The target is the dihydrolipoamide succinyltransferase component (E2) of a bacterial 2-oxoglutarate dehydrogenase complex.

Target sequence as modelled: MKIKLKLPRYGMNMEEATIVKWHKQPGDAIKEGDPLYEMETEKVTQVVEAPGDGTMIEILVEEDGIAEVGQAVCVVESA

Starting nanobody, numbered sequentially along the chain: QVQLQESGGGLVQAGGSLRLSCAASGNIDRNSVLGWYRQAPGKEREFVAGILRRITDYADSVKGRFTISRDNAKNTVYLQMNSLKPEDTAVYYCAAGLEYERDIYWGQGTQVTVSS

The two are predicted to dock like this:
């Protein structure tokens, strides 16, 4: 089952973040808790972890790209 | 939809304490950010405090004096305000940010007045 993963809100003042690093590439296996990507807000850089097992299918927002809270940033296939 | 209802505002002497409450209802869960903003006359609304699960954040002007807390069973967020100063006088707004929504939901506000 393919799922679009969205950029989560980690703070009240957060409207968007820059994706600064992807830890998974298309084809990579994913386990729950694995780092997926790092995002940078005005205050901090935060690691976003995988919510479950699966496979990375597609990156929708590349490194140095900006995503809003709620915007899909990748597609994964759940296990 | 989210609804927010503040209470606990009032008049207090400088150096005193006050506790604000905000009951949240609707599509609020433990992954939602809850918090407080304030707006003094003639100034822009400013961030005061926020909480996501157990992680808190505070404006520099209130650190060490204000404490935000949350009761997930009641969907209620609190702001304990200690060592109050006249510059804390403002309308205090409860706010909610859902995990995957960019826009913030707002309460109606509660007046806090700190006299010298």
């Amino acid at each position: 089952m393919k799922i679009k993963l969205k950029l989560p809100r980690y703070g009240m003042n957060m409207e968007e973040a820059t994706i600064v690093k992807w830890h998974k590439q298309p084809g990579d296996a994913i386990k729950e808790g694995d780092p997926l990507y790092e995002m940078e807000t005005e205050k901090v850089t935060q690691v976003v972890e995988a919510p479950g097992d699966g496979t990375m299918i597609e990156i929708l927002v590349e490194e140095d790209g900006i995503a809003e809270v709620g915007q899909a940033v990748c597609v994964v296939e759940s296990a | 939809q989210v609804q927010l209802q503040e209470s606990g505002g009032g008049l207090v002497q400088a150096g005193g304490s006050l506790r604000l409450s905000c009951a949240a209802s609707g599509n609020i869960d433990r992954n939602s950010v809850l918090g407080w903003y304030r707006q003094a006359p003639g100034k822009e609304r400013e961030f005061v405090a926020g909480i996501l699960r157990r992680i808190t954040d505070y404006a520099d002007s209130v650190k060490g004096r204000f404490t935000i807390s949350r009761d997930n069973a009641k969907n209620t967020v609190y702001l304990q305000m200690n060592s109050l100063k006249p510059e804390d006088t403002a309308v205090y707004y409860c706010a909610a940010g859902l995990e995957y929504e960019r826009d913030i939901y707002w309460g109606q506000g509660t007046q806090v007045t700190v006299s010298s």

All structures and effects on binding come from computational modelling of the interface, not from measurement.

The first step combines L98I and D103L in the binder's CDR3. If these swaps are made, the binder is predicted to bind the target worse. The backbone of binder L98 hydrogen-bonds to target R9, whereas I98 only grazes that arginine, as position 103 does before and after. The lost bond is a plausible cause, and the starting design remains the current lead.

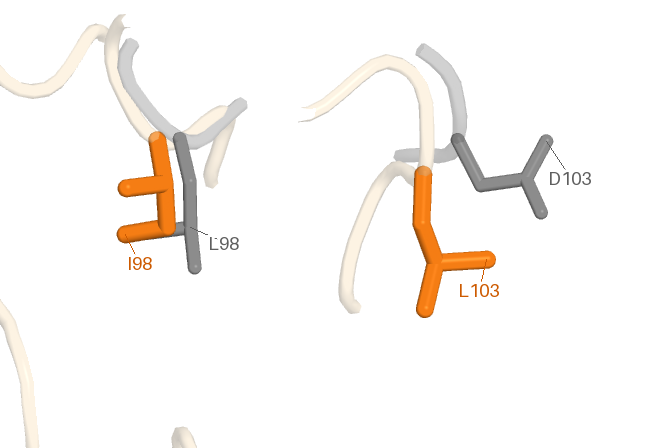
The L98I and D103L swaps, with old side chains in gray and new ones in orange; target residues, blue in close-ups, are too distant to appear here. Throughout, dashed lines are the polar contacts of just the one model drawn; only those that persist from model to model count as bonds in the text.

The second step, R102A with I104L, likely leaves complex formation about as favorable as before. At binder position 102, alanine gives up a salt bridge to target E15 and packing against E15 and E68, but keeps the backbone hydrogen bond to target R9. Binder L104 packs against target M12, which I104 only brushes, so a gain may offset a loss. Neither swap is kept.

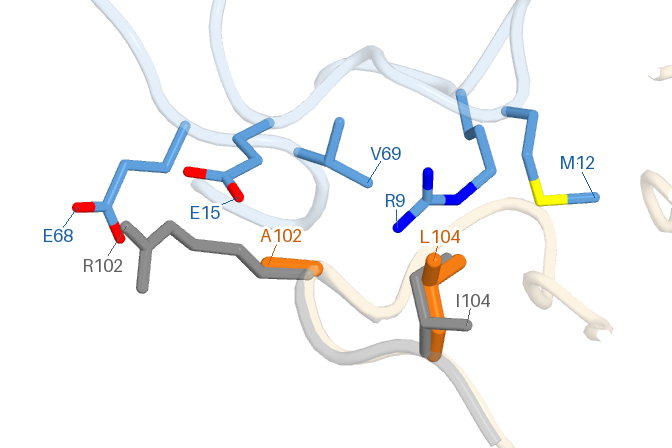
R102A and I104L beside target R9, M12, E15, E68 and V69.

In the third step, A95V with R102Y weakens predicted binding. Binder V95 still packs against target M12, while binder Y102 stays against target E15 and E68 and replaces the salt bridge to E15 with a hydrogen bond. Since the previous step tolerates losing that bridge, added bulk at either position may matter more than charge. The current lead stands.

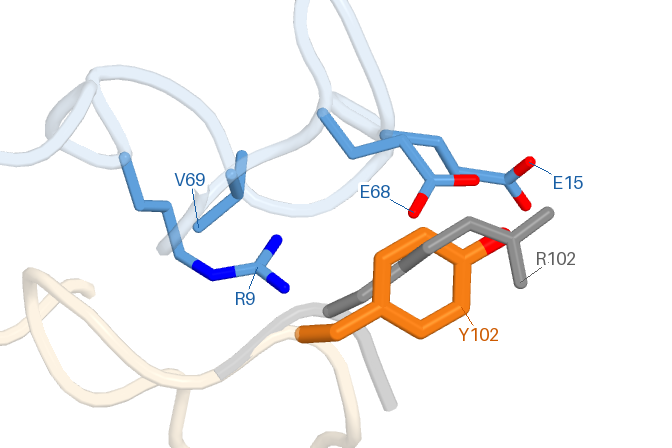
R102Y with target R9, E15, E68 and V69.

If V33Y and L98I are introduced, as in the fourth step, binding is expected to weaken sharply. Binder V33, in CDR1, lies against target R9, G11 and M12, where a tyrosine ring may not fit. The variant cannot be placed reliably on the target, so its contacts are unknown, and L98I may share the blame. Both swaps are dropped.

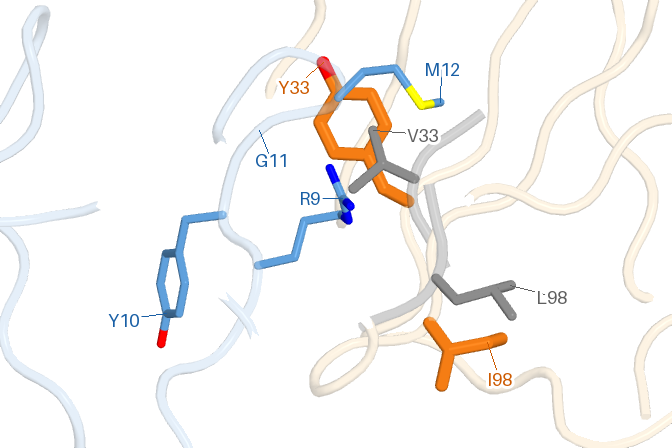
V33Y and L98I near target R9, Y10, G11 and M12.

The fifth step, V33L with L34G, makes the modelled binder bind far worse, again without a dependable pose. Leucine enlarges the side chain facing target R9, G11 and M12. Binder L34 hardly reaches target M12, but this position usually points into a nanobody's core, so glycine could loosen the fold beneath the interface. The current lead is unchanged.

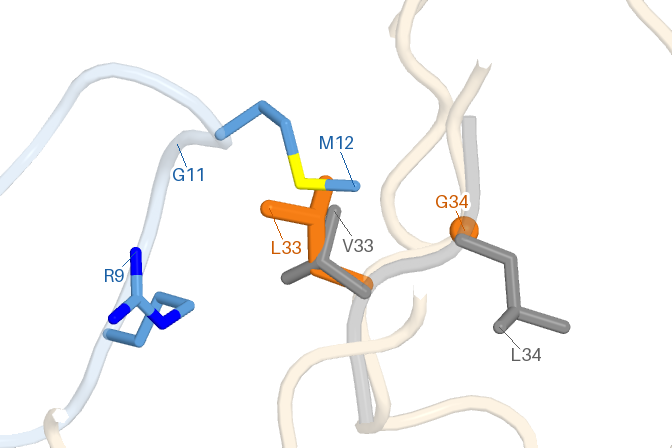
V33L and L34G near target R9, G11 and M12.

If the sixth step's A96L and G97N are made, the binder is expected to bind much worse. In the current lead, binder A96 and G97 both skim target M12, and G97 also skims R9. The variant has no trustworthy placement and is set aside. These small residues may matter for the room they leave, or for shaping the base of CDR3.

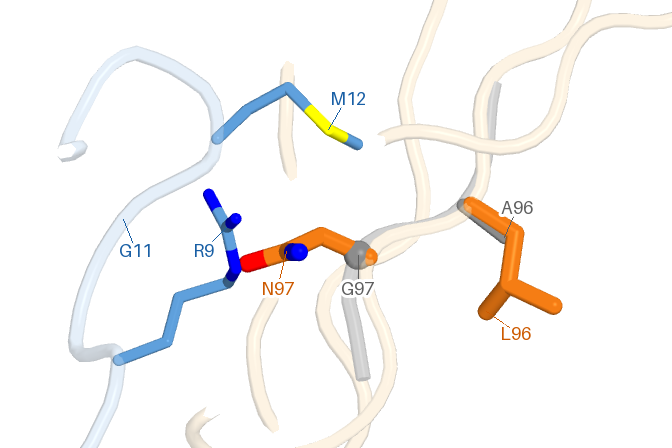
G97N and A96L, laid onto the earlier design's pose, with target R9, G11 and M12.

The seventh step, G35I with D57E, likely disfavors complex formation. Binder D57 forms a salt bridge with target K43; E57, despite its equal charge, packs against target M12 instead. Binder I35 makes only glancing contact with target M12 and N13. Around them, binder L52 gains contact with M12, but framework residues Y37 and F47 lose it, and binder V33 leaves target G11. The methionine's seat appears to be disturbed, and the pair is discarded.

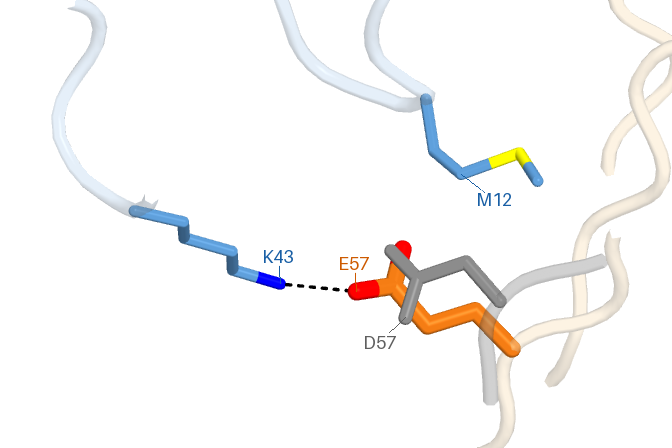
D57E with target M12 and K43.

In the eighth step, L34Y with R102Y weakens computed binding. Binder position 34 stays marginal to target M12, and binder Y102 packs against target E15 and E68 without a salt bridge. Elsewhere, binder F47 and A95 come away from M12, and binder L98 loses its backbone bond to target R9. This suggests a wider shift in the fit, and neither swap is retained.

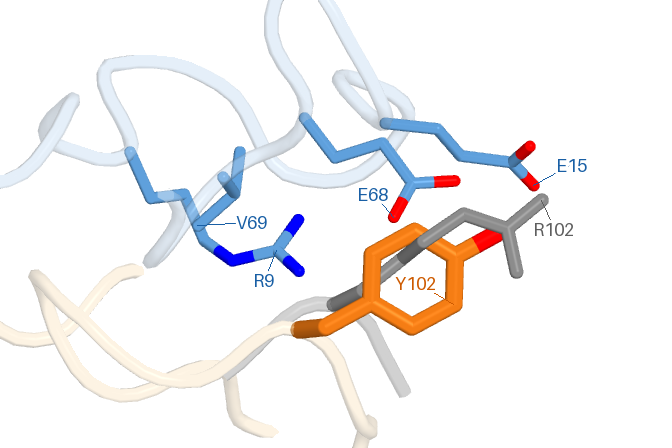
R102Y alongside target R9, E15, E68 and V69.

If D57A and E99L are introduced, as in the ninth step, binding is predicted to weaken. Binder L99 preserves what E99 does, packing against target P8 and pairing its backbone with that of target R9. Binder A57 loses the salt bridge to target K43 and finds no stable replacement, which makes it the likelier cause. The current lead holds.

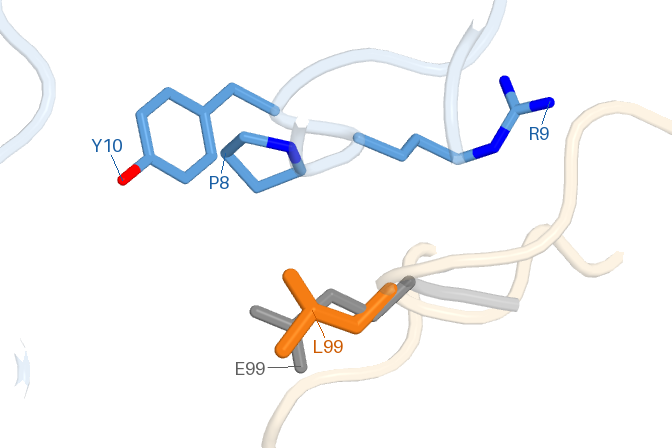
E99L with target P8, R9 and Y10.

The tenth step, E99T with Y100D, makes the binder a far poorer partner in the prediction. Binder Y100 normally lies across target K6, L7 and P8, a surface that a short, charged aspartate would cover poorly. Threonine might also disturb the backbone bond from binder position 99 to target R9. No reliable pose is available to test either idea, and both swaps are rejected.

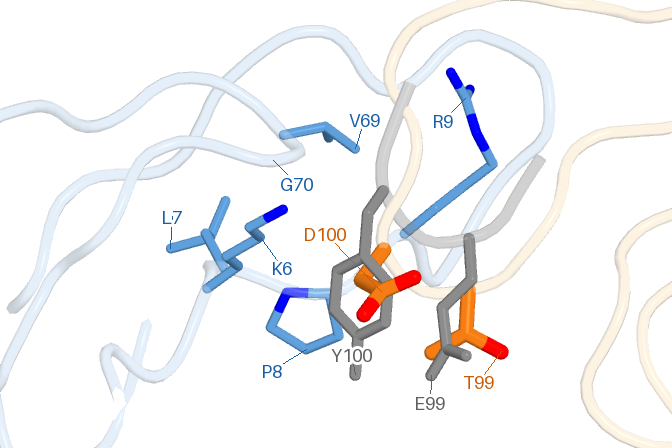
E99T and Y100D with target K6, L7, P8, R9, V69 and G70.

If the eleventh step's V33A and R102L are made, the binder is predicted to bind better. Binder A33 withdraws from target R9 and G11 but stays against M12, and binder L52 now reaches R9. Binder L102 keeps the backbone bond to R9 and packs against target E15, without the salt bridge or the contact with target E68. A smaller residue at 33 may let the target loop settle more comfortably, though neither swap is tested alone. This variant becomes the current lead.

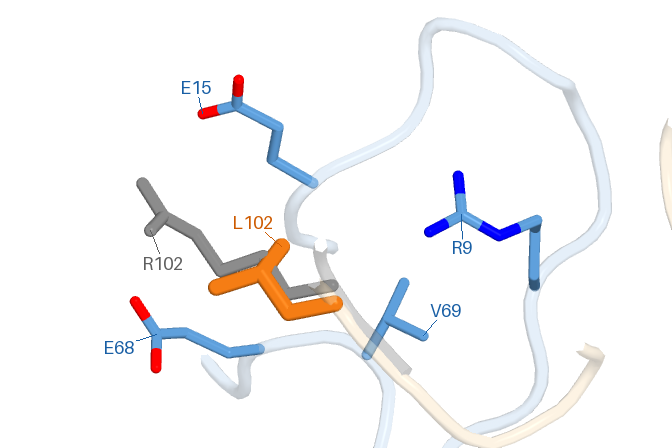
R102L with target R9, E15, E68 and V69.

The twelfth step, L52G with E99F, likely favors complex formation further. Binder F99 keeps the backbone bond to target R9 and extends its packing from target P8 to R9 and Y10. Binder G52 gives up leucine's packing against those last two residues, while binder R53 and R54 gain backbone hydrogen bonds to the backbone of Y10, and binder A33 gains contact with R9. Removing the leucine plausibly lets CDR2 approach while the phenyl ring covers the vacated surface. Both swaps join the current lead.

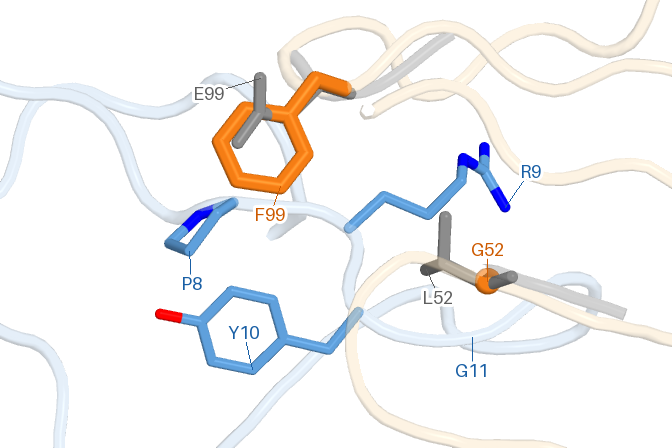
E99F and L52G with target P8, R9, Y10 and G11.

In the thirteenth step, R54Y with F99P greatly weakens predicted binding. Binder Y54 retains its contacts with target Y10 and adds Q46, but loses the arginine's salt bridge to target E49. Binder P99 keeps the backbone bond to target R9 while losing the packing against P8, R9 and Y10. Backbone bonds alone seem insufficient here, and the pair is not carried forward.

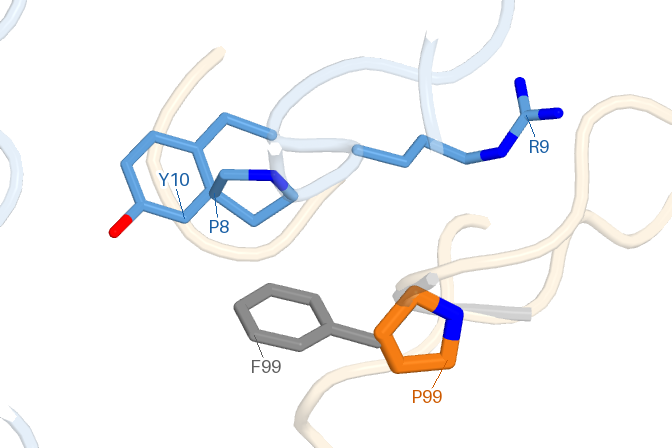
F99P with target P8, R9 and Y10.

If A33L and F99V are introduced, as in the fourteenth step, binding is expected to fall off steeply. The model finds no convincing arrangement of the complex. Leucine may crowd target R9 and M12, echoing the earlier enlargements of binder position 33, and valine is probably too short to span target P8 to Y10. The current lead stays.

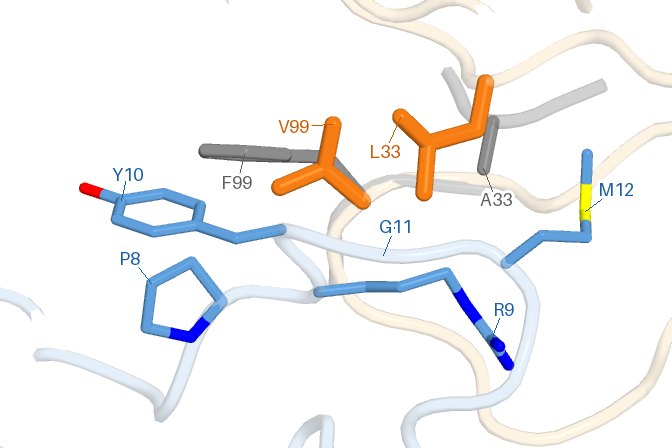
F99V and A33L with target P8, R9, Y10, G11 and M12.

The fifteenth step, D57L with E101M, makes the modelled binder bind far worse and leaves its pose uncertain. Leucine cannot reproduce the salt bridge between binder D57 and target K43. Binder E101 bonds to target R9 through its backbone, which methionine could in principle also do, although it might alter the loop's shape. Neither swap is adopted.

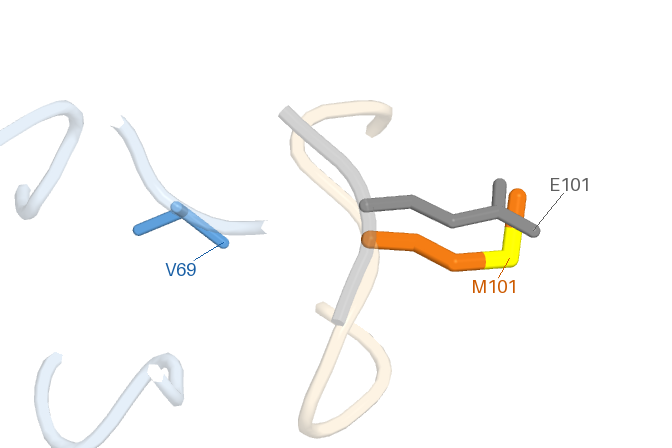
E101M with target V69.

If the sixteenth step's A95Y and F99V are made, the binder is predicted to bind much worse. Binder A95 sits against target M12, so tyrosine could fill space that the methionine needs, while valine removes the ring covering target P8, R9 and Y10. Without a credible pose these remain inferences, and the current lead is kept.

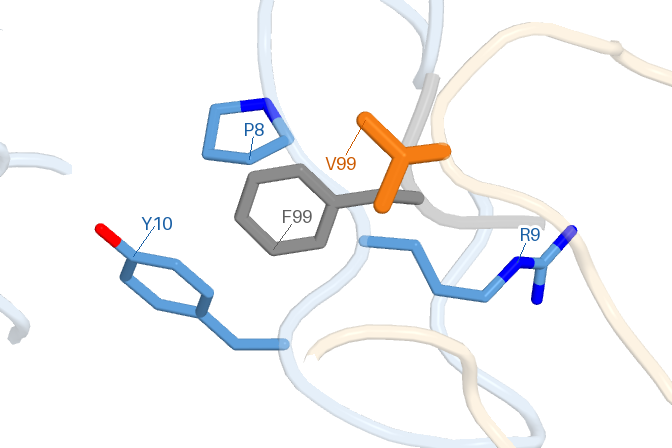
F99V, laid onto the earlier design's pose, with target P8, R9 and Y10.

The seventeenth step, D57G with G97A, likely disfavors complex formation strongly. Glycine removes the binder's charged partner for target K43, and alanine adds a methyl group near target R9 and M12, where space or backbone freedom may be limited. The variant cannot be positioned with confidence, so the cause is unresolved, and it is dropped.

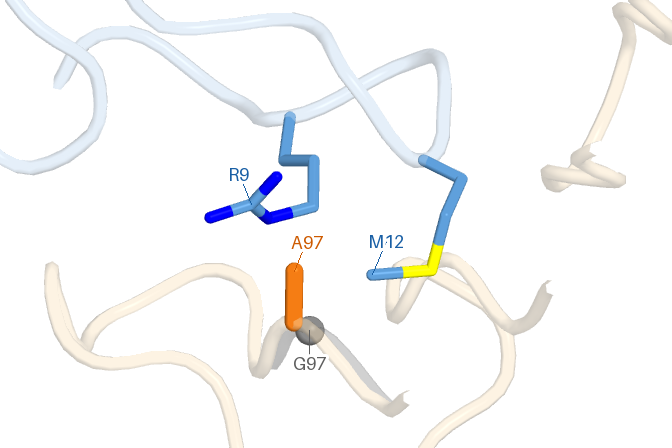
G97A, laid onto the earlier design's pose, with target R9 and M12.

The best design overall comes from the twelfth step and carries V33A, L52G, E99F and R102L. It is predicted to bind better than the starting nanobody, with moderate confidence in the modelled interface.

Final sequence: QVQLQESGGGLVQAGGSLRLSCAASGNIDRNSALGWYRQAPGKEREFVAGIGRRITDYADSVKGRFTISRDNAKNTVYLQMNSLKPEDTAVYYCAAGLFYELDIYWGQGTQVTVSS

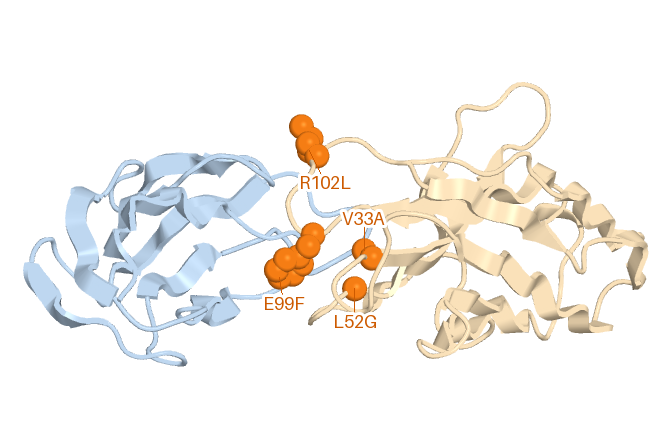
The final complex, with the target in pale blue, the binder in pale orange and side chains that differ from the start as orange spheres.

The predictions favor a binder that wraps the target's P8 to N13 loop while leaving it room. Target M12 rests among binder A33, Y37, F47, A95 and I104, a mix of larger hydrophobic side chains and small ones. Target R9 is held by the CDR3 backbone at 98, 99, 101 and 102. Aromatic rings suit binder positions 99 and 100, together covering target K6 to Y10. With glycine at 52 and phenylalanine at 99, the backbone of binder R53 to I55 bonds to target Y10, and I55 also packs against target V44 and Q46.

Charge appears useful at binder D57, opposite target K43, and possibly at binder R54, opposite target E49. The salt bridge to target E15 seems dispensable, since leucine serves at binder position 102. Because every step pairs two swaps, advice on single positions remains inferential. Within that limit, the predictions favor keeping binder positions 33, 35 and 95 to 97 small, and they argue against replacing L34 or D57, placing isoleucine at 98 or tyrosine at 102, or removing the aromatic rings at 99 and 100.